Mutating a minibinder against an AcrR family regulator

The binder covers a small helical patch and nearby loops on an AcrR family DNA-binding transcriptional regulator from Maricaulis. This surface mixes arginines and an aspartate with alanines, a leucine and a cysteine. The binder is a 64-residue, two-helix protein. All structures and outcomes here are computed predictions, with no measurements behind them.

Target sequence: MTKPARPRNAEATRAAILAAARYCFSRESYDQVGVRDIAVKAGVDAALVCRYFGSKEELFAQLLLRPDKPLDVIEAGRDGLSVRVAEMVVSKDGDQEAVEDLLIMLRSASSRTAATLVRDAMVQRFDEPISQLLDGESPQLRARMMGSVIIGLIVSKIIRGSWDIEAPGQAAFQKRIEDLVRLSIKEF

Starting binder, the initial lead: MNYYEREHRRYYRLFDELEEEIDRAEAESDGSEEDEERIERLYEEEDILFLQFRSLYYAWEATQ

Folding the sequences together gives this model.
Amino acid sequence: MTKPARPRNAEATRAAILAAARYCFSRESYDQVGVRDIAVKAGVDAALVCRYFGSKEELFAQLLLRPDKPLDVIEAGRDGLSVRVAEMVVSKDGDQEAVEDLLIMLRSASSRTAATLVRDAMVQRFDEPISQLLDGESPQLRARMMGSVIIGLIVSKIIRGSWDIEAPGQAAFQKRIEDLVRLSIKEF
Amino acid sequence: MNYYEREHRRYYRLFDELEEEIDRAEAESDGSEEDEERIERLYEEEDILFLQFRSLYYAWEATQ
Repeated sequence: MTKPARPRNAEATRAAILAAARYCFSRESYDQVGVRDIAVKAGVDAALVCRYFGSKEELFAQLLLRPDKPLDVIEAGRDGLSVRVAEMVVSKDGDQEAVEDLLIMLRSASSRTAATLVRDAMVQRFDEPISQLLDGESPQLRARMMGSVIIGLIVSKIIRGSWDIEAPGQAAFQKRIEDLVRLSIKEF
Repeated sequence: MNYYEREHRRYYRLFDELEEEIDRAEAESDGSEEDEERIERLYEEEDILFLQFRSLYYAWEATQ
């Protein structure tokens, strides 16, 4: 006789709390979001948030680092960086999570408590992995320059909406983004 | 380190130890009634541990 597996709901609960935290921090700065706000959104007791994540600070740090989701652009390798970034920028459907990650970082970048966590997350998730793909001098500065280009493009998308490119012009625009990214990582 | 910080750390260790014991019990289970009862008792222990932690959490929160 096969006994049904009793699912332990810890993974589902952690995921629900993380999703609630993403929702809250993407809409308000770190200082304005409380553990109770996250708990209410997740439908759980506030003590349970702290059981799984320790503190608001630790939850926010884990949310930013995304140990379960490395950046897709890094997997493309050196030769694929410009193409993958252009796809991310132009895409209407496949970039919502990346936009959300950036929004969370931007909304909390001016928080005295969260600023170091945001900076460390940008270095660990983007600057460091990208710099490891770059040959030549100043790879971390060149990675940061690429990041600056991406931030500008995504922020414009957040504020102004989708790029609204008709089909004949989409390839040319995407190529322009590729060229911009390629230039941003070029040696000085 | 203050009282609440020590107690929170103590509970996190107890949760970690209990979670490891649950993981081991599940990995070692052959599906027998005895193994399933052991696993159920461990989950019940975890529920009780959480209620104790919950009381600590709200006592701490009240001081903030």

Mutations are always in the binder, and target residues are labelled as such.

The first variant changes E to L at position 19 and E to V at position 61. E19, in helix 1, forms salt bridges with target R8 and R51; E61, in helix 2, pairs with target R36. Carrying these mutations, the binder is predicted to interact much more weakly than the current lead. No reliable pose emerges, plausibly because neither hydrophobic replacement can pair with arginine.

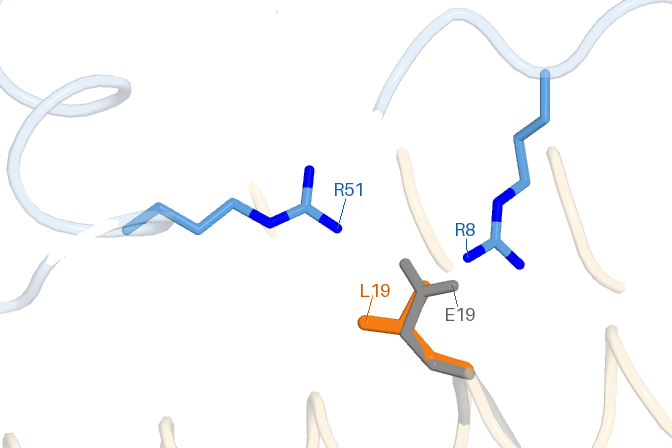
E to L at position 19 on the earlier pose near target R8 and R51, with the old side chain gray, the new one orange and target residues blue. Only one of the repeated predictions is pictured each time, with dashes for its possible hydrogen bonds; the text counts only contacts that most of the models share.

Consider E to Q at position 19 with R to I at position 54. Both original residues form salt bridges, R54 with target D45 while also lying against target A47. Relative to the current lead, predicted affinity is sharply lowered. The placement becomes uncertain, perhaps because both charges are gone.

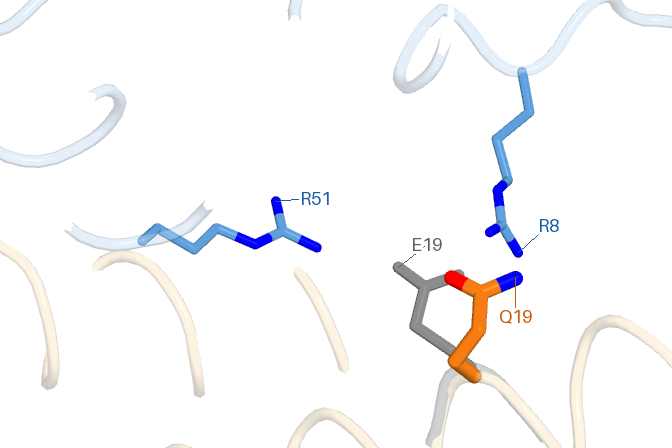
E to Q at position 19 on the earlier pose, near target R8 and R51.

Next come F to D at position 53 and E to V at position 61. F53 rests on target A47, C50 and R51, while E61 pairs with target R36. This variant is predicted to lose much of its affinity. It finds no dependable pose; aspartate probably suits the largely nonpolar patch poorly, though the other mutation may contribute.

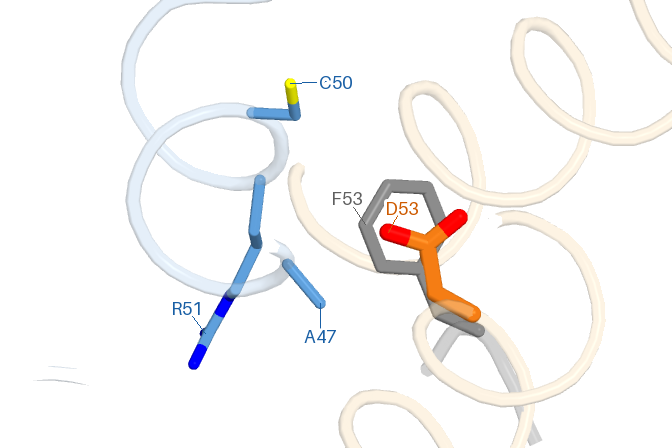
F to D at position 53 on the earlier pose, near target A47, C50 and R51.

In helix 1, H8 has no persistent contact, while Y12 hydrogen bonds to the backbone of target C50 and leans on target R51. Given H to M at position 8 and Y to N at position 12, the variant is expected to surpass the current lead in binding. M8 also stays uninvolved, but N12 bonds to the backbones of both target residues, and binder R9 gains a salt bridge with target E58. The compact amide may fit this backbone better. Both mutations are carried forward.

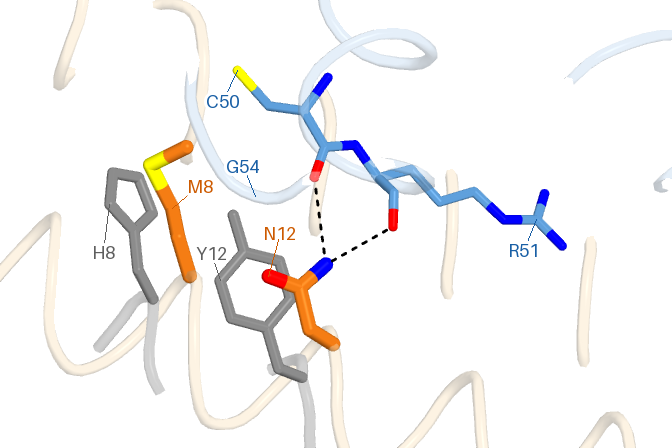
Y to N at position 12 and H to M at position 8, near target C50, R51 and G54.

F50 sits against target A47, L48 and R51, near the salt bridge from R54 to target D45. Carrying F to W at position 50 and R to I at position 54, the binder forms a far weaker predicted interaction than the current lead. W50 keeps the same partners, but I54 only grazes target A47, making the lost bridge the likelier cause.

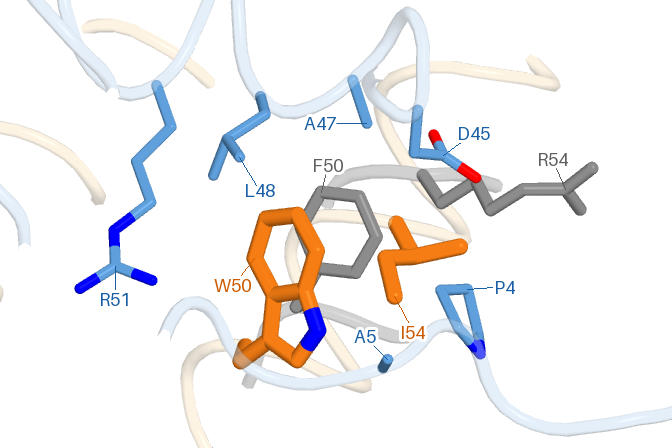
F to W at position 50 and R to I at position 54, near target D45, A47, L48 and R51.

Consider F to L at position 15 and Y to R at position 43. F15 touches target R51; in the current lead, Y43 touches target R8 and hydrogen bonds to the backbone of target R6. Predicted affinity is essentially neither raised nor lowered. L15 keeps its contact, R43 approaches the like-charged target R8, and the pose shifts. Binder D16 replaces E46 in pairing with target R51, which may compensate. The lead is unchanged.

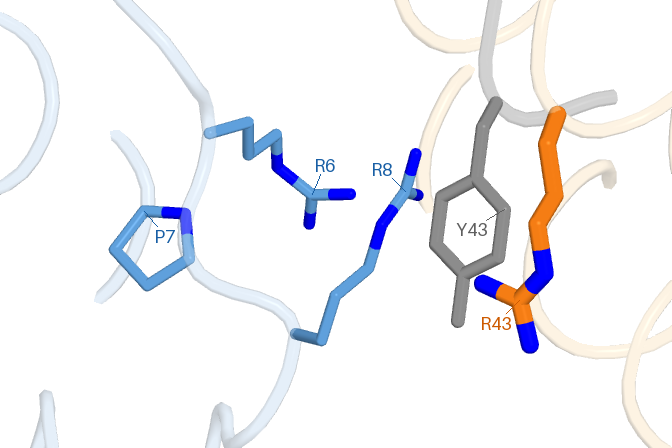
Y to R at position 43, near target R6, P7 and R8.

Another variant changes E to L at position 26, which skims target R6, and E to I at position 36, which now has no lasting contact. It should keep roughly the current lead's predicted affinity. L26 brushes target P7 and I36 meets target K3, contacts apparently too peripheral to matter. Neither mutation is kept.

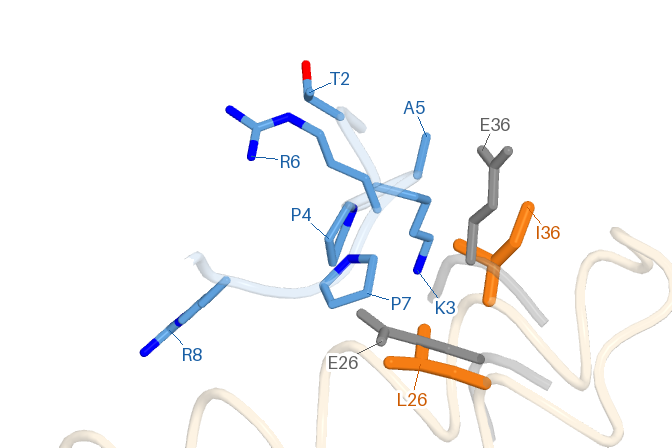
E to I at position 36 and E to L at position 26, near target K3, R6 and P7.

In helix 2, E40 pairs with target K3, and Y57 covers target A46, A47 and C50. Given E to S at position 40 and Y to L at position 57, the variant is expected to fall far short of the current lead. The model cannot place it confidently; leucine may cover these small residues less well than a broad ring.

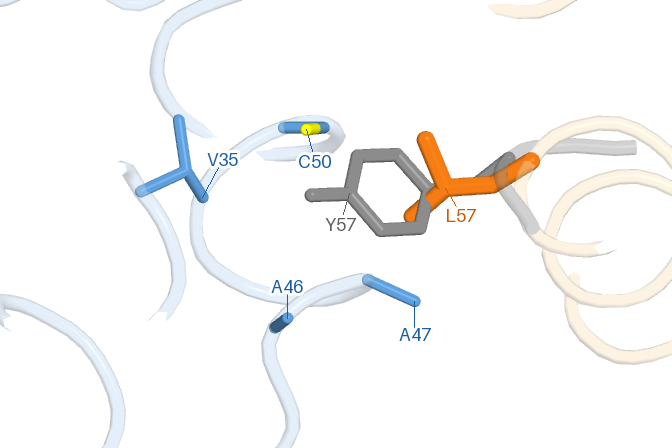
Y to L at position 57, near target V35, A46, A47 and C50.

Now E to D at position 36, which lacks a regular partner, accompanies Y to R at position 57, on the same alanine-rich patch. The modelled interaction is much weaker than the current lead's. No clear pose forms, and a flexible, charged side chain seems ill suited to this nonpolar spot.

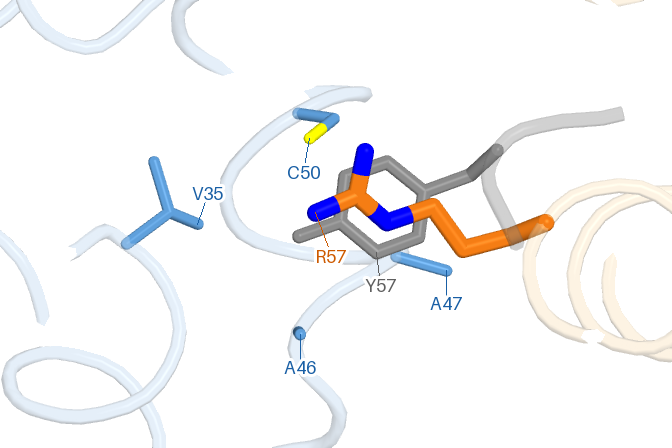
Y to R at position 57, near target V35, A46, A47 and C50.

Consider M to F at position 8 and E to F at position 19. M8 has no stable contact, and E19 now bridges to target R51. Predicted affinity is greatly lowered. F8 stays uninvolved and F19 lies against target R6 and R51, but the pose shifts, and binder N12 and R9 lose their bonds. Packing apparently cannot replace the charge.

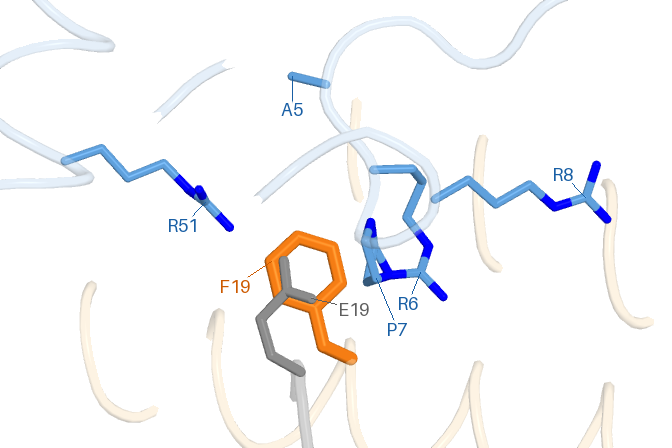
E to F at position 19, near target R6, R8 and R51.

The next variant has Y to F at position 43, which contacts target R6 and R8, and E to P at position 46, which pairs with target R51. It is predicted to lose affinity. F43 touches target R6 without hydrogen bonding, and P46 hardly reaches target R51. Proline removes a salt bridge and may also distort helix 2.

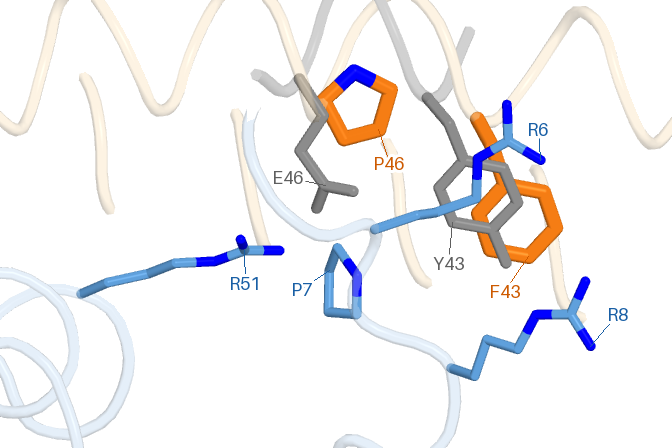
Y to F at position 43 and E to P at position 46, near target R6, R8 and R51.

Given E to L at position 40, the partner of target K3, and Y to L at position 57, over target A46, A47 and C50, expected binding falls well below the current lead's. Again no trustworthy pose appears, and suspicion falls on the recurring loss of tyrosine.

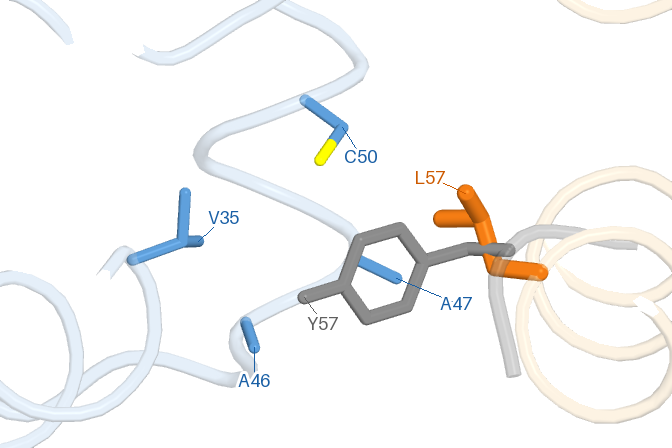
Y to L at position 57, near target V35, A46, A47 and C50.

E19 and F50 both contact target R51, and F50 also covers target A47 and L48. Carrying E to Q at position 19 and F to V at position 50, the binder is predicted to interact far more weakly than the current lead. Q19 holds no contact and V50 scarcely meets target R51, suggesting that one lacks the charge and the other the reach.

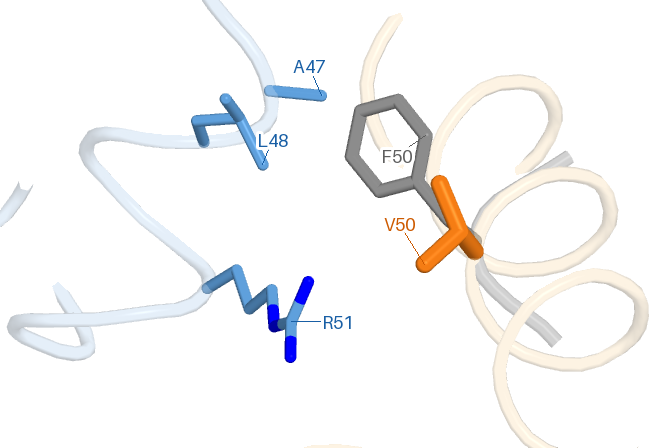
F to V at position 50, near target A47, L48 and R51.

Consider E to P at position 33 and E to D at position 36, neither consistently touching the target. Predicted affinity stays about level, and the lead stands. Neither replacement gains a partner, and the bridge from E40 to target K3 disappears, so it looks dispensable. Tolerance of D36 here points to position 57 in their earlier pairing.

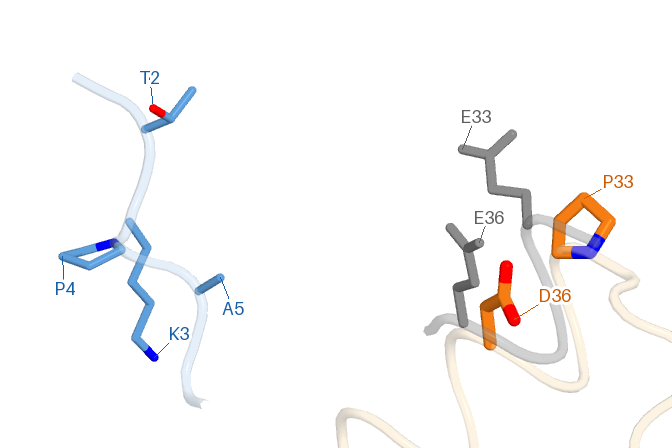
E to D at position 36 and E to P at position 33, near target T2, K3, P4 and A5.

Another variant makes R to M at position 9, which pairs with target E58, and N to E at position 12, which bonds to the backbone of target C50 and R51. It is expected to lose affinity. Neither new residue holds a contact; methionine lacks the charge, and glutamate probably cannot donate hydrogen bonds as asparagine does.

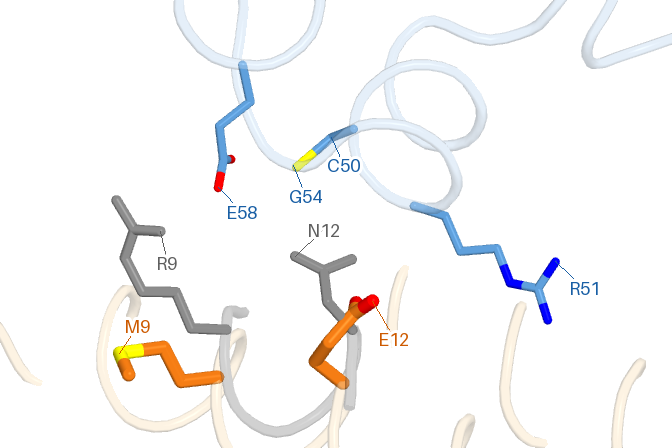
N to E at position 12 and R to M at position 9, near target C50, R51, G54 and E58.

E26 lightly touches target R6, while Y57 covers its nonpolar patch. Given E to K at position 26 and Y to R at position 57, the variant is expected to trail the current lead by a wide margin. Its pose is unresolved, as with every replacement of Y57, though lysine near an arginine could also hurt.

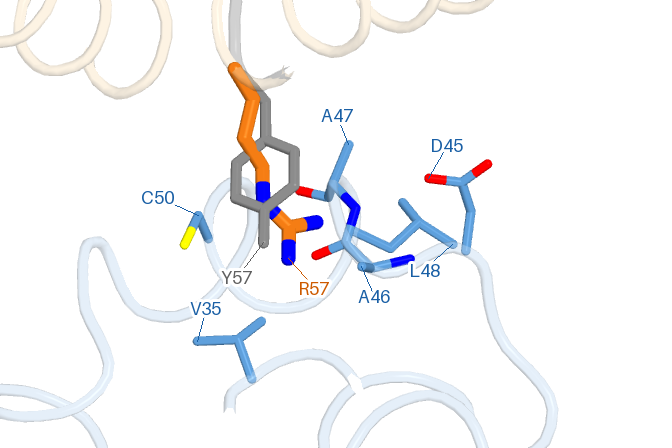
Y to R at position 57 on the earlier pose, near target A46, A47 and C50.

E19 pairs with target R51, whereas binder L51 makes no sustained contact. Carrying E to D at position 19 and L to A at position 51, the binder forms a stronger predicted interaction than the current lead. D19 bridges to both target R6 and R51, suggesting that the shorter acid sits better between them. A51 has no partner, though an indirect effect is possible. Both mutations are carried forward.

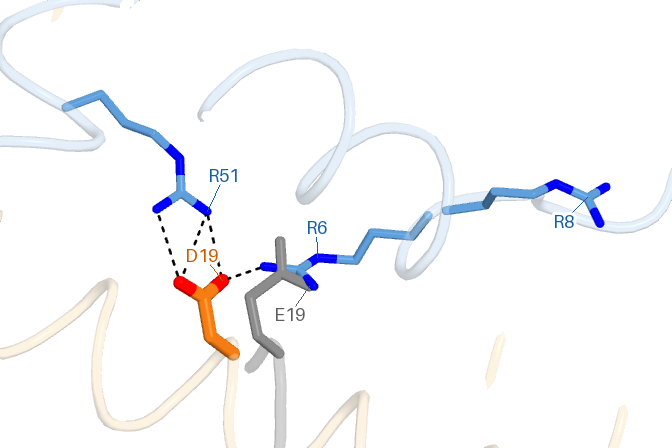
E to D at position 19, near target R6, R8 and R51.

Consider E to K at position 26 and E to Y at position 46. In this lead, E26 grazes target P4, R6 and P7, and E46 bridges to target R6 and R51. Predicted affinity is steeply lowered. K26 approaches the positive target R6, while Y46 touches target A5 and R6 and hydrogen bonds to target R51. Repulsion and lost salt bridges probably outweigh the new contacts.

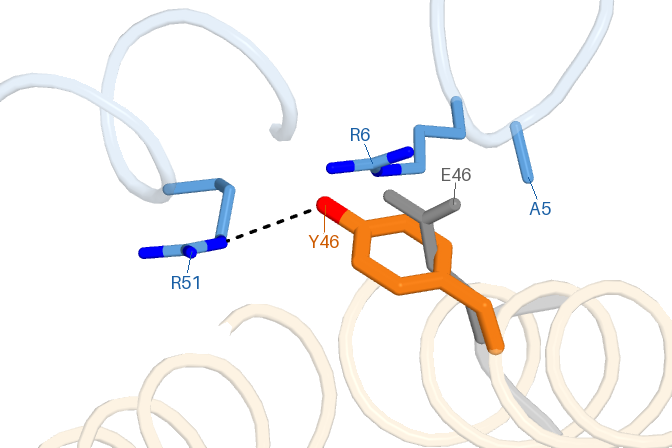
E to Y at position 46, near target A5, R6 and R51.

The best design overall carries M8, N12, D19 and A51, and is predicted to bind far better than the start, with a confidently modelled interface.

Final binder: MNYYEREMRRYNRLFDELDEEIDRAEAESDGSEEDEERIERLYEEEDILFAQFRSLYYAWEATQ

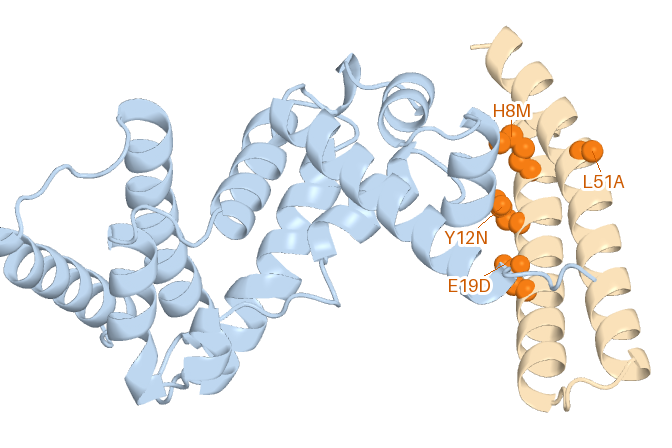
The final complex, with the target pale blue, the binder pale orange and side chains that differ from the start as orange spheres.

Although the mutations come in pairs, the predictions favor a consistent pattern. Target R6 and R51 want acids opposite them, supplied by binder D19 and E46, and the backbone of target C50 and R51 suits a small amide at position 12. The patch around target A46, A47, L48 and C50 favors aromatic rings at binder positions 50, 53 and especially 57. Binder R54 and Y58 hold target D45, and E61 pairs with target R36. Positions 15, 33 and 36 appear more forgiving. The predictions argue against neutralizing position 19 or 54, replacing the acid at 46 with proline or tyrosine, and putting smaller or charged side chains in place of those central rings.